# Side-chain changes in a minibinder against a DUF6881 protein

The target is a DUF6881 domain-containing protein from Pseudomonadota. Its binding site combines aromatic and polar residues on strands with neighbouring loops and part of a helix.

Target sequence: MSSYIYSKWHNSPENYPVEFYSELNNDRFETRKVEIFKDGSLGFASQKASSKTTKLGIAAVPPLNEIANQAEFDIKTITPQQFEAKWKEATEK

Starting binder, 84 residues: SEDEKLAREVFGDLIIDYNLEDKSPEERKKILEELADEIIEIVKSVGDDEEKKKLIGAGTFFMFDIGNPYEAAKLRKKLKKLLQ

Modelled complex:
Amino acid sequence: MSSYIYSKWHNSPENYPVEFYSELNNDRFETRKVEIFKDGSLGFASQKASSKTTKLGIAAVPPLNEIANQAEFDIKTITPQQFEAKWKEATEK
Amino acid sequence: SEDEKLAREVFGDLIIDYNLEDKSPEERKKILEELADEIIEIVKSVGDDEEKKKLIGAGTFFMFDIGNPYEAAKLRKKLKKLLQ
Repeated sequence: MSSYIYSKWHNSPENYPVEFYSELNNDRFETRKVEIFKDGSLGFASQKASSKTTKLGIAAVPPLNEIANQAEFDIKTITPQQFEAKWKEATEK
Repeated sequence: SEDEKLAREVFGDLIIDYNLEDKSPEERKKILEELADEIIEIVKSVGDDEEKKKLIGAGTFFMFDIGNPYEAAKLRKKLKKLLQ
């Protein structure tokens, strides 16, 4: 069963994404991801395909309460439908 | 980017010996912790603050690229303390 999260990285370094939409498996590894950059462009990643600059990480995403304790991040759960809408935006030409 | 280029030049070889494809989730977590510690030691070894700043950017990118933004932010915070 997948879980879905949204996070925002306040004051992310230059050329880093500012927002993340993530699909996680039961072990909290990323299975799909969308990144939003400061200019509004989108990156995406999955096991099958990825845009030029976006990759799935090899680390489990920490629990939400740990990320929420990092002052640089806002984080929340989202619905599968919210994730899928963003995924379609990133992957459709 | 400058950070990506420097990360590949300085830190790219750190992952060669780990063979991450064969590792369990728990093993990958430990490997990332070890990599973070190795990056910290490399940055500590540099005496020039301007060079430290460049390596902090590169180390942050390295951890972002293979890990996630949350681990990258944690490492960056630790590295910045070395500038004092």

All structures and binding effects described here are computed, not measured in a laboratory.

At the start, binder Phe64 and Pro69 lie against target Trp9 and Phe20, while binder Ile66 forms a backbone hydrogen bond with target Ile58. Each candidate is built on and compared with the template, meaning the best design so far. Its changes carry forward only if predicted binding improves.

Candidate 1. P69I replaces a helix 4 proline resting on target Trp9, Phe20 and Phe73. With P69I in place, the modelled binder appears to underperform the template. Isoleucine reaches the same rings and hydrogen bonds form nearby, but binder Phe64 loses target Trp9 and binder Tyr70 loses its backbone bond to target Gln70. The branched side chain may unsettle its neighbours.

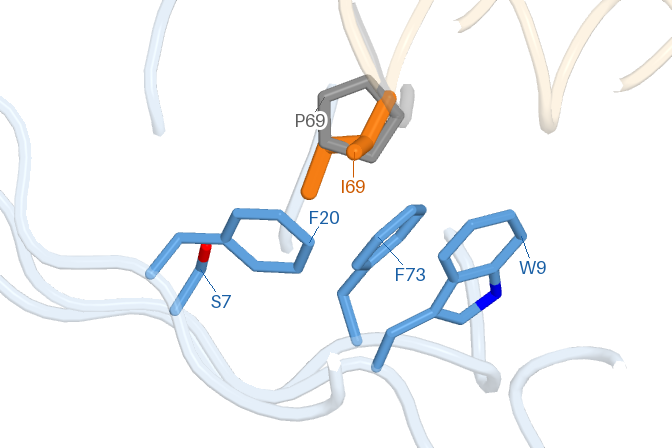
P69I beside target Trp9, Phe20 and Phe73, with the old side chain gray, the new one orange and target residues blue. In every panel, a dashed line is a polar contact in that particular model; the description keeps to bonds found in a majority of the models.

Candidate 2. L20F enlarges a loop leucine that touches target Ile58. The predicted verdict is unchanged binding. Phenylalanine meets the same residue, so the ring seems to add nothing useful.

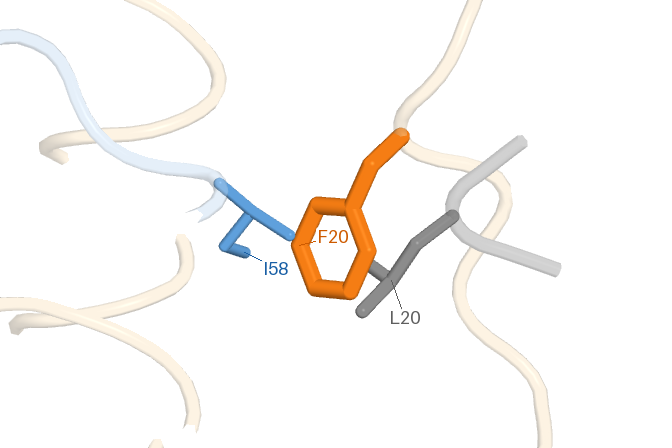
L20F beside target Ile58.

Candidate 3. I66K puts a charge in helix 3, where the isoleucine's backbone bonds to target Ile58. The change is expected to leave binding as it is. Lysine only grazes target Ile58 and Ala59, and the backbone bond disappears, suggesting that it is dispensable.

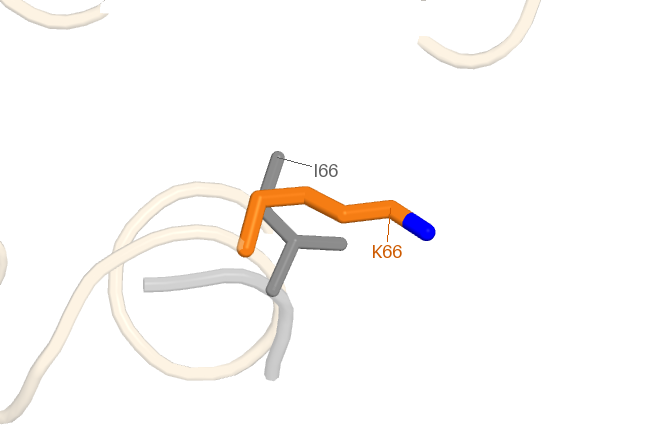
I66K, with no target residue near enough to draw.

Candidate 4. E34F replaces a helix 2 glutamate that has no lasting target contact. Binding is expected to stay level with the template. Phenylalanine also finds no partner, which probably explains the result.

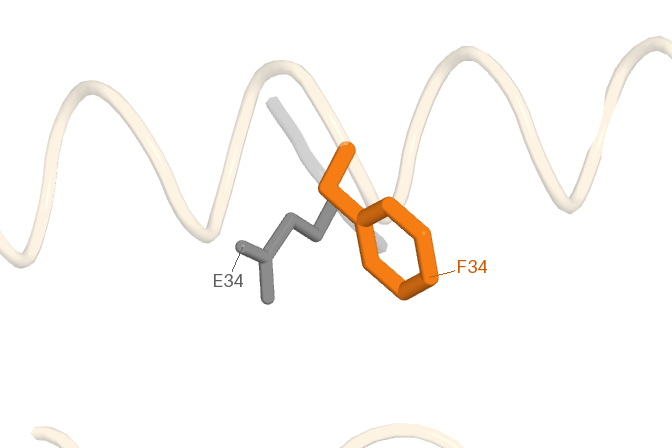
E34F, with no target residue near enough to draw.

Candidate 5. D65R reverses the charge of a helix 3 aspartate salt-bridged to target Lys55. In the prediction, D65R seems to favor complex formation, and this candidate becomes the template. Arginine still lies against Lys55 and hydrogen-bonds to the backbone of target Thr53, while binder Arg76 gains a salt bridge with target Glu72. Longer reach may help, as may simply removing the aspartate.

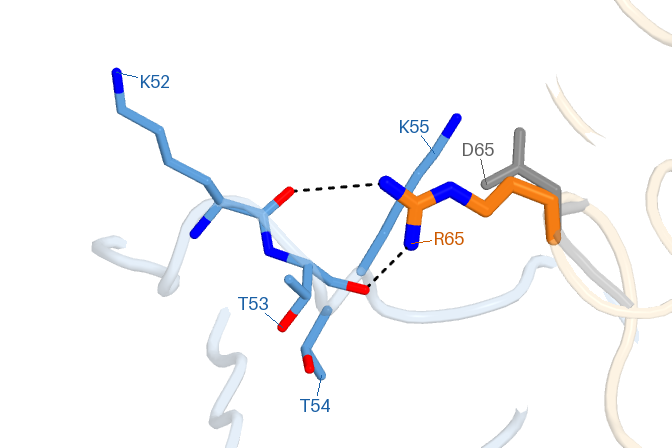
D65R beside target Lys52, Thr53, Thr54 and Lys55.

Candidate 6. L20P places proline at the loop position touching target Ile58. Next to the template, this variant is predicted to bind equally well. Proline keeps the contact and binder Ile66 also settles against Ile58, so position 20 appears to accept various nonpolar shapes.

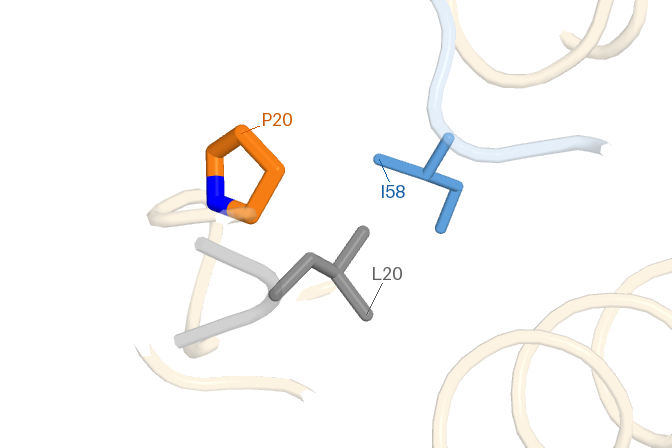
L20P beside target Ile58, with the old binder laid onto the new pose.

Candidate 7. D37K, F61M, I66A and Y70A come together. Binder Asp37 has no stable partner, Phe61 contacts target Tyr16, and Ile66 bonds to target Ile58. Binder Tyr70, in helix 4, hydrogen-bonds to target Ser7 and sits among target Val61, Pro62, Ile67 and Phe73. With these changes, the modelled binder falls far short of the template. The pose shifts, and Ala70 loses nearly all the tyrosine's contacts. Emptying that pocket is the likeliest cause, though this candidate does not isolate it.

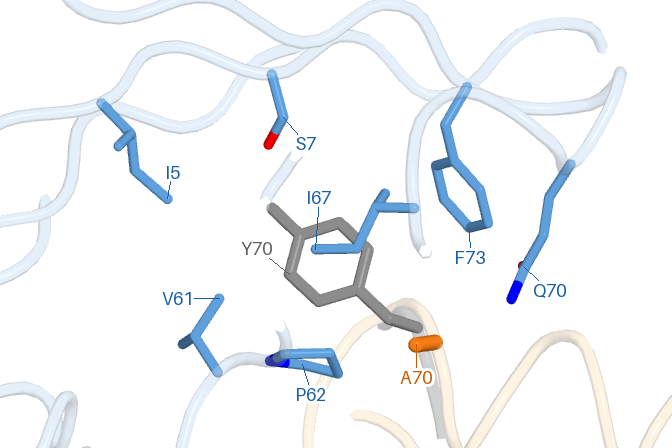
Y70A among target Ser7, Val61, Pro62, Ile67 and Phe73.

Candidate 8. R28Y, R65M, E71D and R76M span helices 2 to 4. Binder Arg28 touches target Phe29 and Ile58, Arg65 bonds to target Thr53, Glu71 skims the surface, and Arg76 engages target Asn11, Pro13 and Glu72. The computed verdict is unchanged binding. Tyr28 covers target Ile58 and Ala59, and the methionines give up the arginines' polar bonds. New salt bridges, from binder Lys29 and Lys77 to target Glu66 and Glu72 respectively, may compensate.

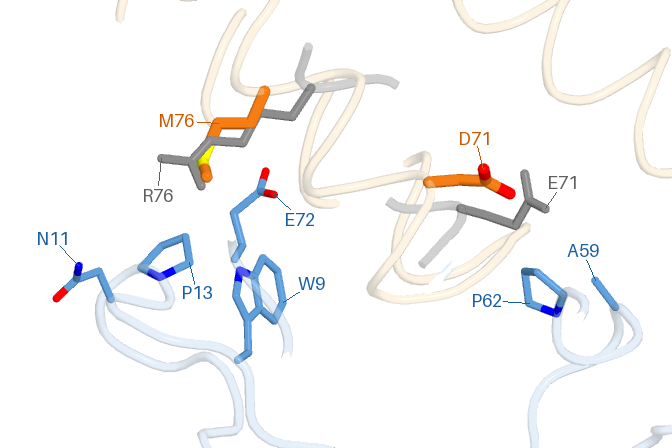
R76M and E71D near target Asn11, Pro13, Ala59, Pro62 and Glu72.

Candidate 9. R28M removes the charge from the helix 2 residue lying on target Phe29 and Ile58. The change leaves predicted binding as it is. Methionine touches target Ile58 and Ala59, and this nonpolar contact may offset the hydrogen bonds lost by binder Arg65 and Ile66.

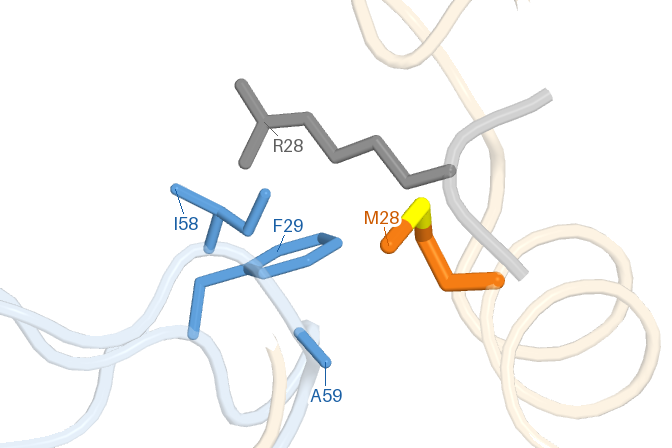
R28M beside target Phe29, Ile58 and Ala59.

Candidate 10. Y70Q alters only the tyrosine that fills the pocket at target Ser7. Binding is expected to decrease sharply relative to the template. Glutamine still reaches target Pro62, Ile67 and Phe73, but loses Val61 and the hydrogen bonds to target Ser7 and Gln70. A flexible amide apparently cannot replace a broad ring tipped with a hydroxyl.

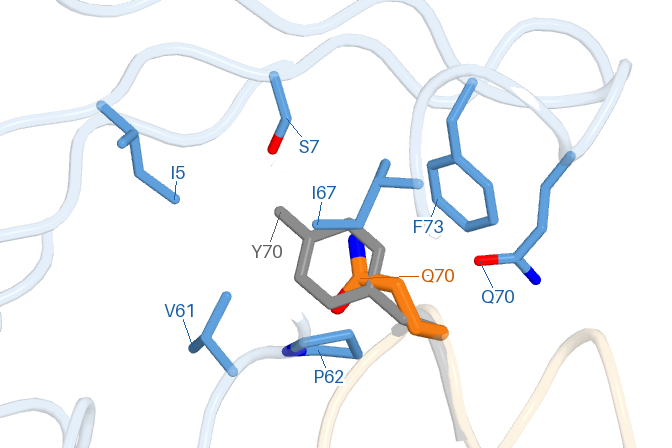
Y70Q among target Ser7, Val61, Pro62, Ile67 and Phe73.

Candidate 11. E21L replaces a loop glutamate with no persistent target contact. Relative to the template, E21L is predicted to favor complex formation, and it is carried forward. Leucine meets target Leu56, and binder Ile31 and Ile66 close against target Ile58 as binder Leu20 withdraws. Burying more of this nonpolar target loop probably accounts for the gain.

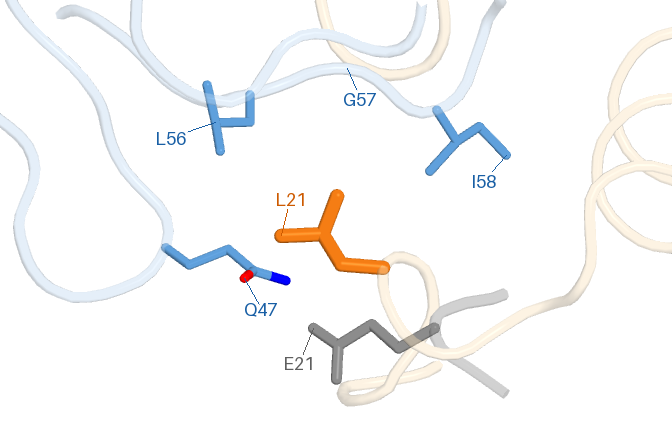
E21L beside target Gln47, Leu56, Gly57 and Ile58.

Candidate 12. S24D, K29E, Y70F and E71N alter the pocket tyrosine and three binder residues with little or no target contact. This variant is predicted to bind far worse than the template. Phe70 fills the pocket but cannot hydrogen-bond to target Ser7. Binder Glu29 bonds to the backbone of target Ala60, while binder Leu21 and Ile31 lose their nonpolar contacts. The missing hydroxyl is one plausible cause among several.

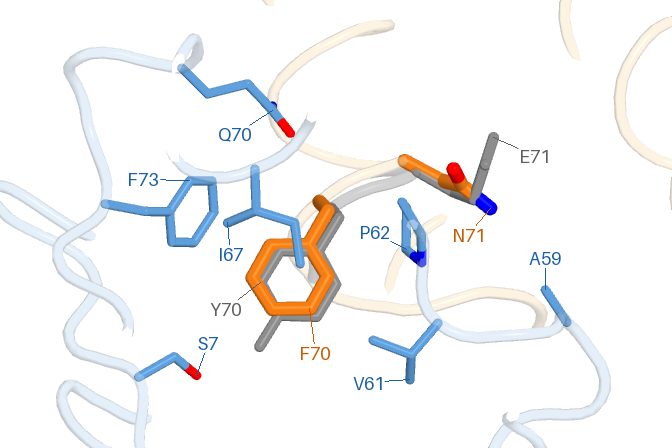
Y70F and E71N near target Ser7, Ala59, Pro62 and Phe73.

Candidate 13. R65S, I66F, Y70F and R76A replace residues touching target Lys55, Ile58, Ser7 and Glu72, respectively. With these in place, the binder is predicted to underperform the template. Phe66 preserves the isoleucine's contacts, but Ser65 and Ala76 largely disengage, and the bond to target Ser7 is again absent. This fits a role for the hydroxyl without proving it.

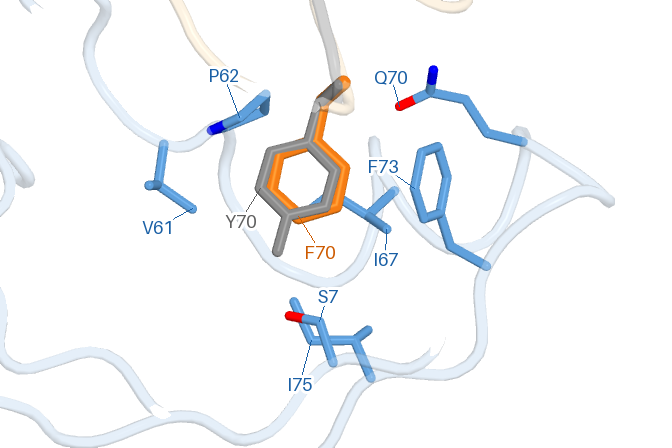
Y70F among target Ser7, Val61, Pro62, Ile67 and Phe73.

Candidate 14. L20K, P25D, R28E and P69A are combined. Binder Leu20 grazes target Ile58, Pro25 and Arg28 rest on target Phe29, and Pro69 sits on the target's aromatic patch. The predicted verdict is greatly reduced binding. Ala69 and Glu28 keep their predecessors' partners, but Asp25 leaves Phe29 and lies near target Asp27. Charge repulsion may contribute, along with lost contacts at binder Leu21 and Ile31.

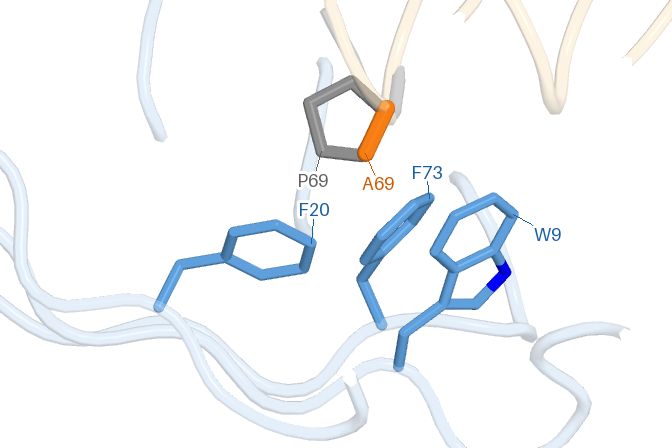
P69A beside target Trp9, Phe20 and Phe73.

Candidate 15. E41S, G67S, E71Q and L75F affect peripheral positions: binder Gly67 and Glu71 brush the target loop around Ala59, and the others make no steady contact. Together they strengthen predicted binding, and all enter the template. The new side chains still touch little. Elsewhere, binder Arg28 bonds to the backbone of target Ile58, and binder Arg65 pairs with target Glu35 despite nearing target Lys33. These shifts may help, but other polar bonds are lost and no single change can be credited.

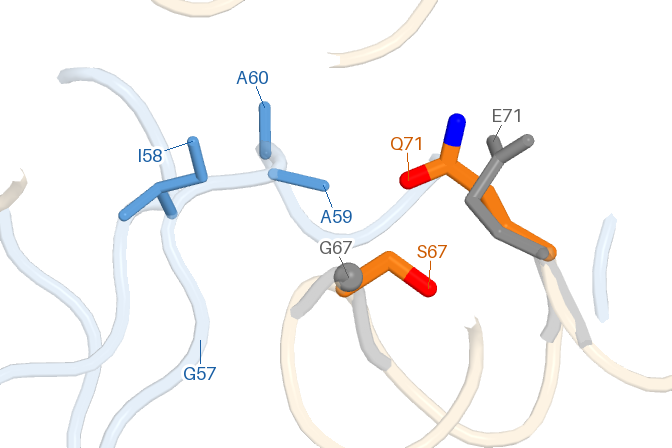
G67S and E71Q beside target Gly57, Ile58, Ala59 and Ala60.

Candidate 16. I56Y replaces a helix 3 isoleucine that does not engage the target. Binding is expected to stay level with the template. Tyrosine stays unengaged too, and contacts gained and lost elsewhere may cancel.

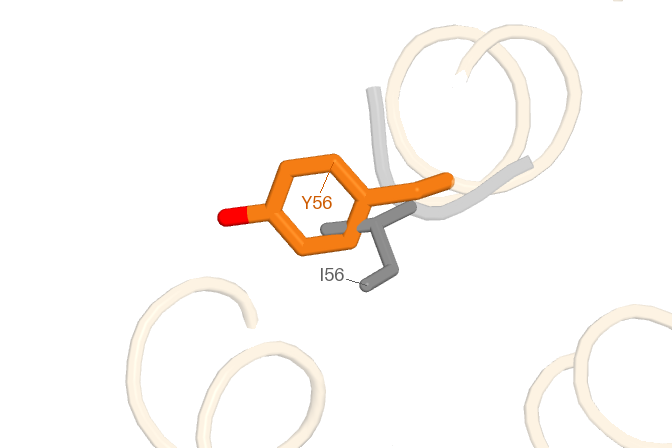
I56Y, with no target residue near enough to draw.

Candidate 17. I31A shortens a helix 2 isoleucine lying against target Ile58. In the model, I31A seems to disfavor complex formation. Alanine no longer reaches the target, binder Leu21 loses target Leu56, and binder Arg65 loses its salt bridge. Bulk at position 31 probably helps seat the binder along this loop.

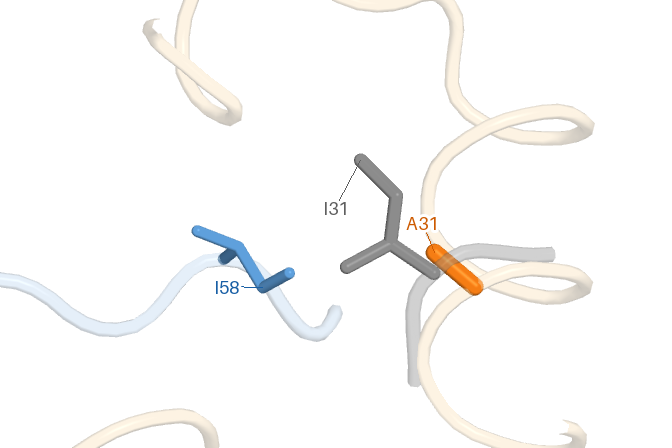
I31A beside target Ile58.

Candidate 18. L20F, I31L, L32E and N68S alter three binder residues around target Ile58 and a loop asparagine bonded to the backbone of target Ala60. Next to the template, this variant is predicted to bind worse. Binder Phe20 and Leu31 touch Ile58, but Glu32 hardly does, and Ser68 loses the hydrogen bond. That loss and a charge beside a nonpolar patch are both plausible causes.

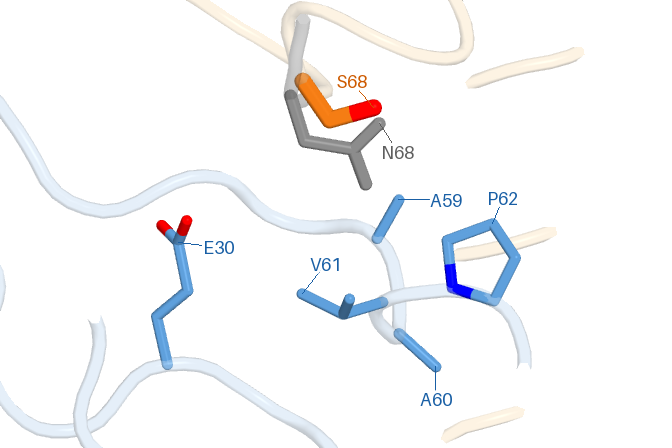
N68S near target Glu30, Ala59, Ala60, Val61 and Pro62.

The best design is candidate 15, which carries E21L, E41S, D65R, G67S, E71Q and L75F. It is predicted to bind far better than the start, with a confidently modelled interface.

Final sequence: SEDEKLAREVFGDLIIDYNLLDKSPEERKKILEELADEIISIVKSVGDDEEKKKLIGAGTFFMFRISNPYQAAKFRKKLKKLLQ

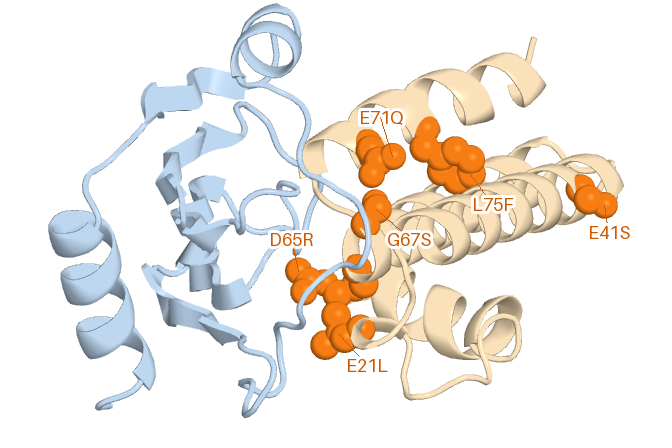
The final complex, with the target pale blue, the binder pale orange and side chains that differ from the start as orange spheres.

## What this target wants from a binder

The predictions most clearly favor tyrosine at binder position 70, with its ring in the nonpolar pocket and its hydroxyl at target Ser7. Binder Phe64 and Pro69 cover the adjacent aromatic patch, with proline preferred to isoleucine at 69. Target Leu56, Ile58 and Ala59 suit aliphatic partners at binder positions 21, 31 and 32. Arginine is favored over aspartate at 65, where it can reach target Glu35 and Thr53, although methionine is tolerated in one combination. The changes at 41, 67, 71 and 75 are supported only as a group.

The predictions argue against replacing binder Tyr70 or shortening Ile31 and, less certainly, against acidic residues at 25 and 32. Binder positions 20, 28, 34, 56 and 66 tolerate the single changes tried, without predicted gain.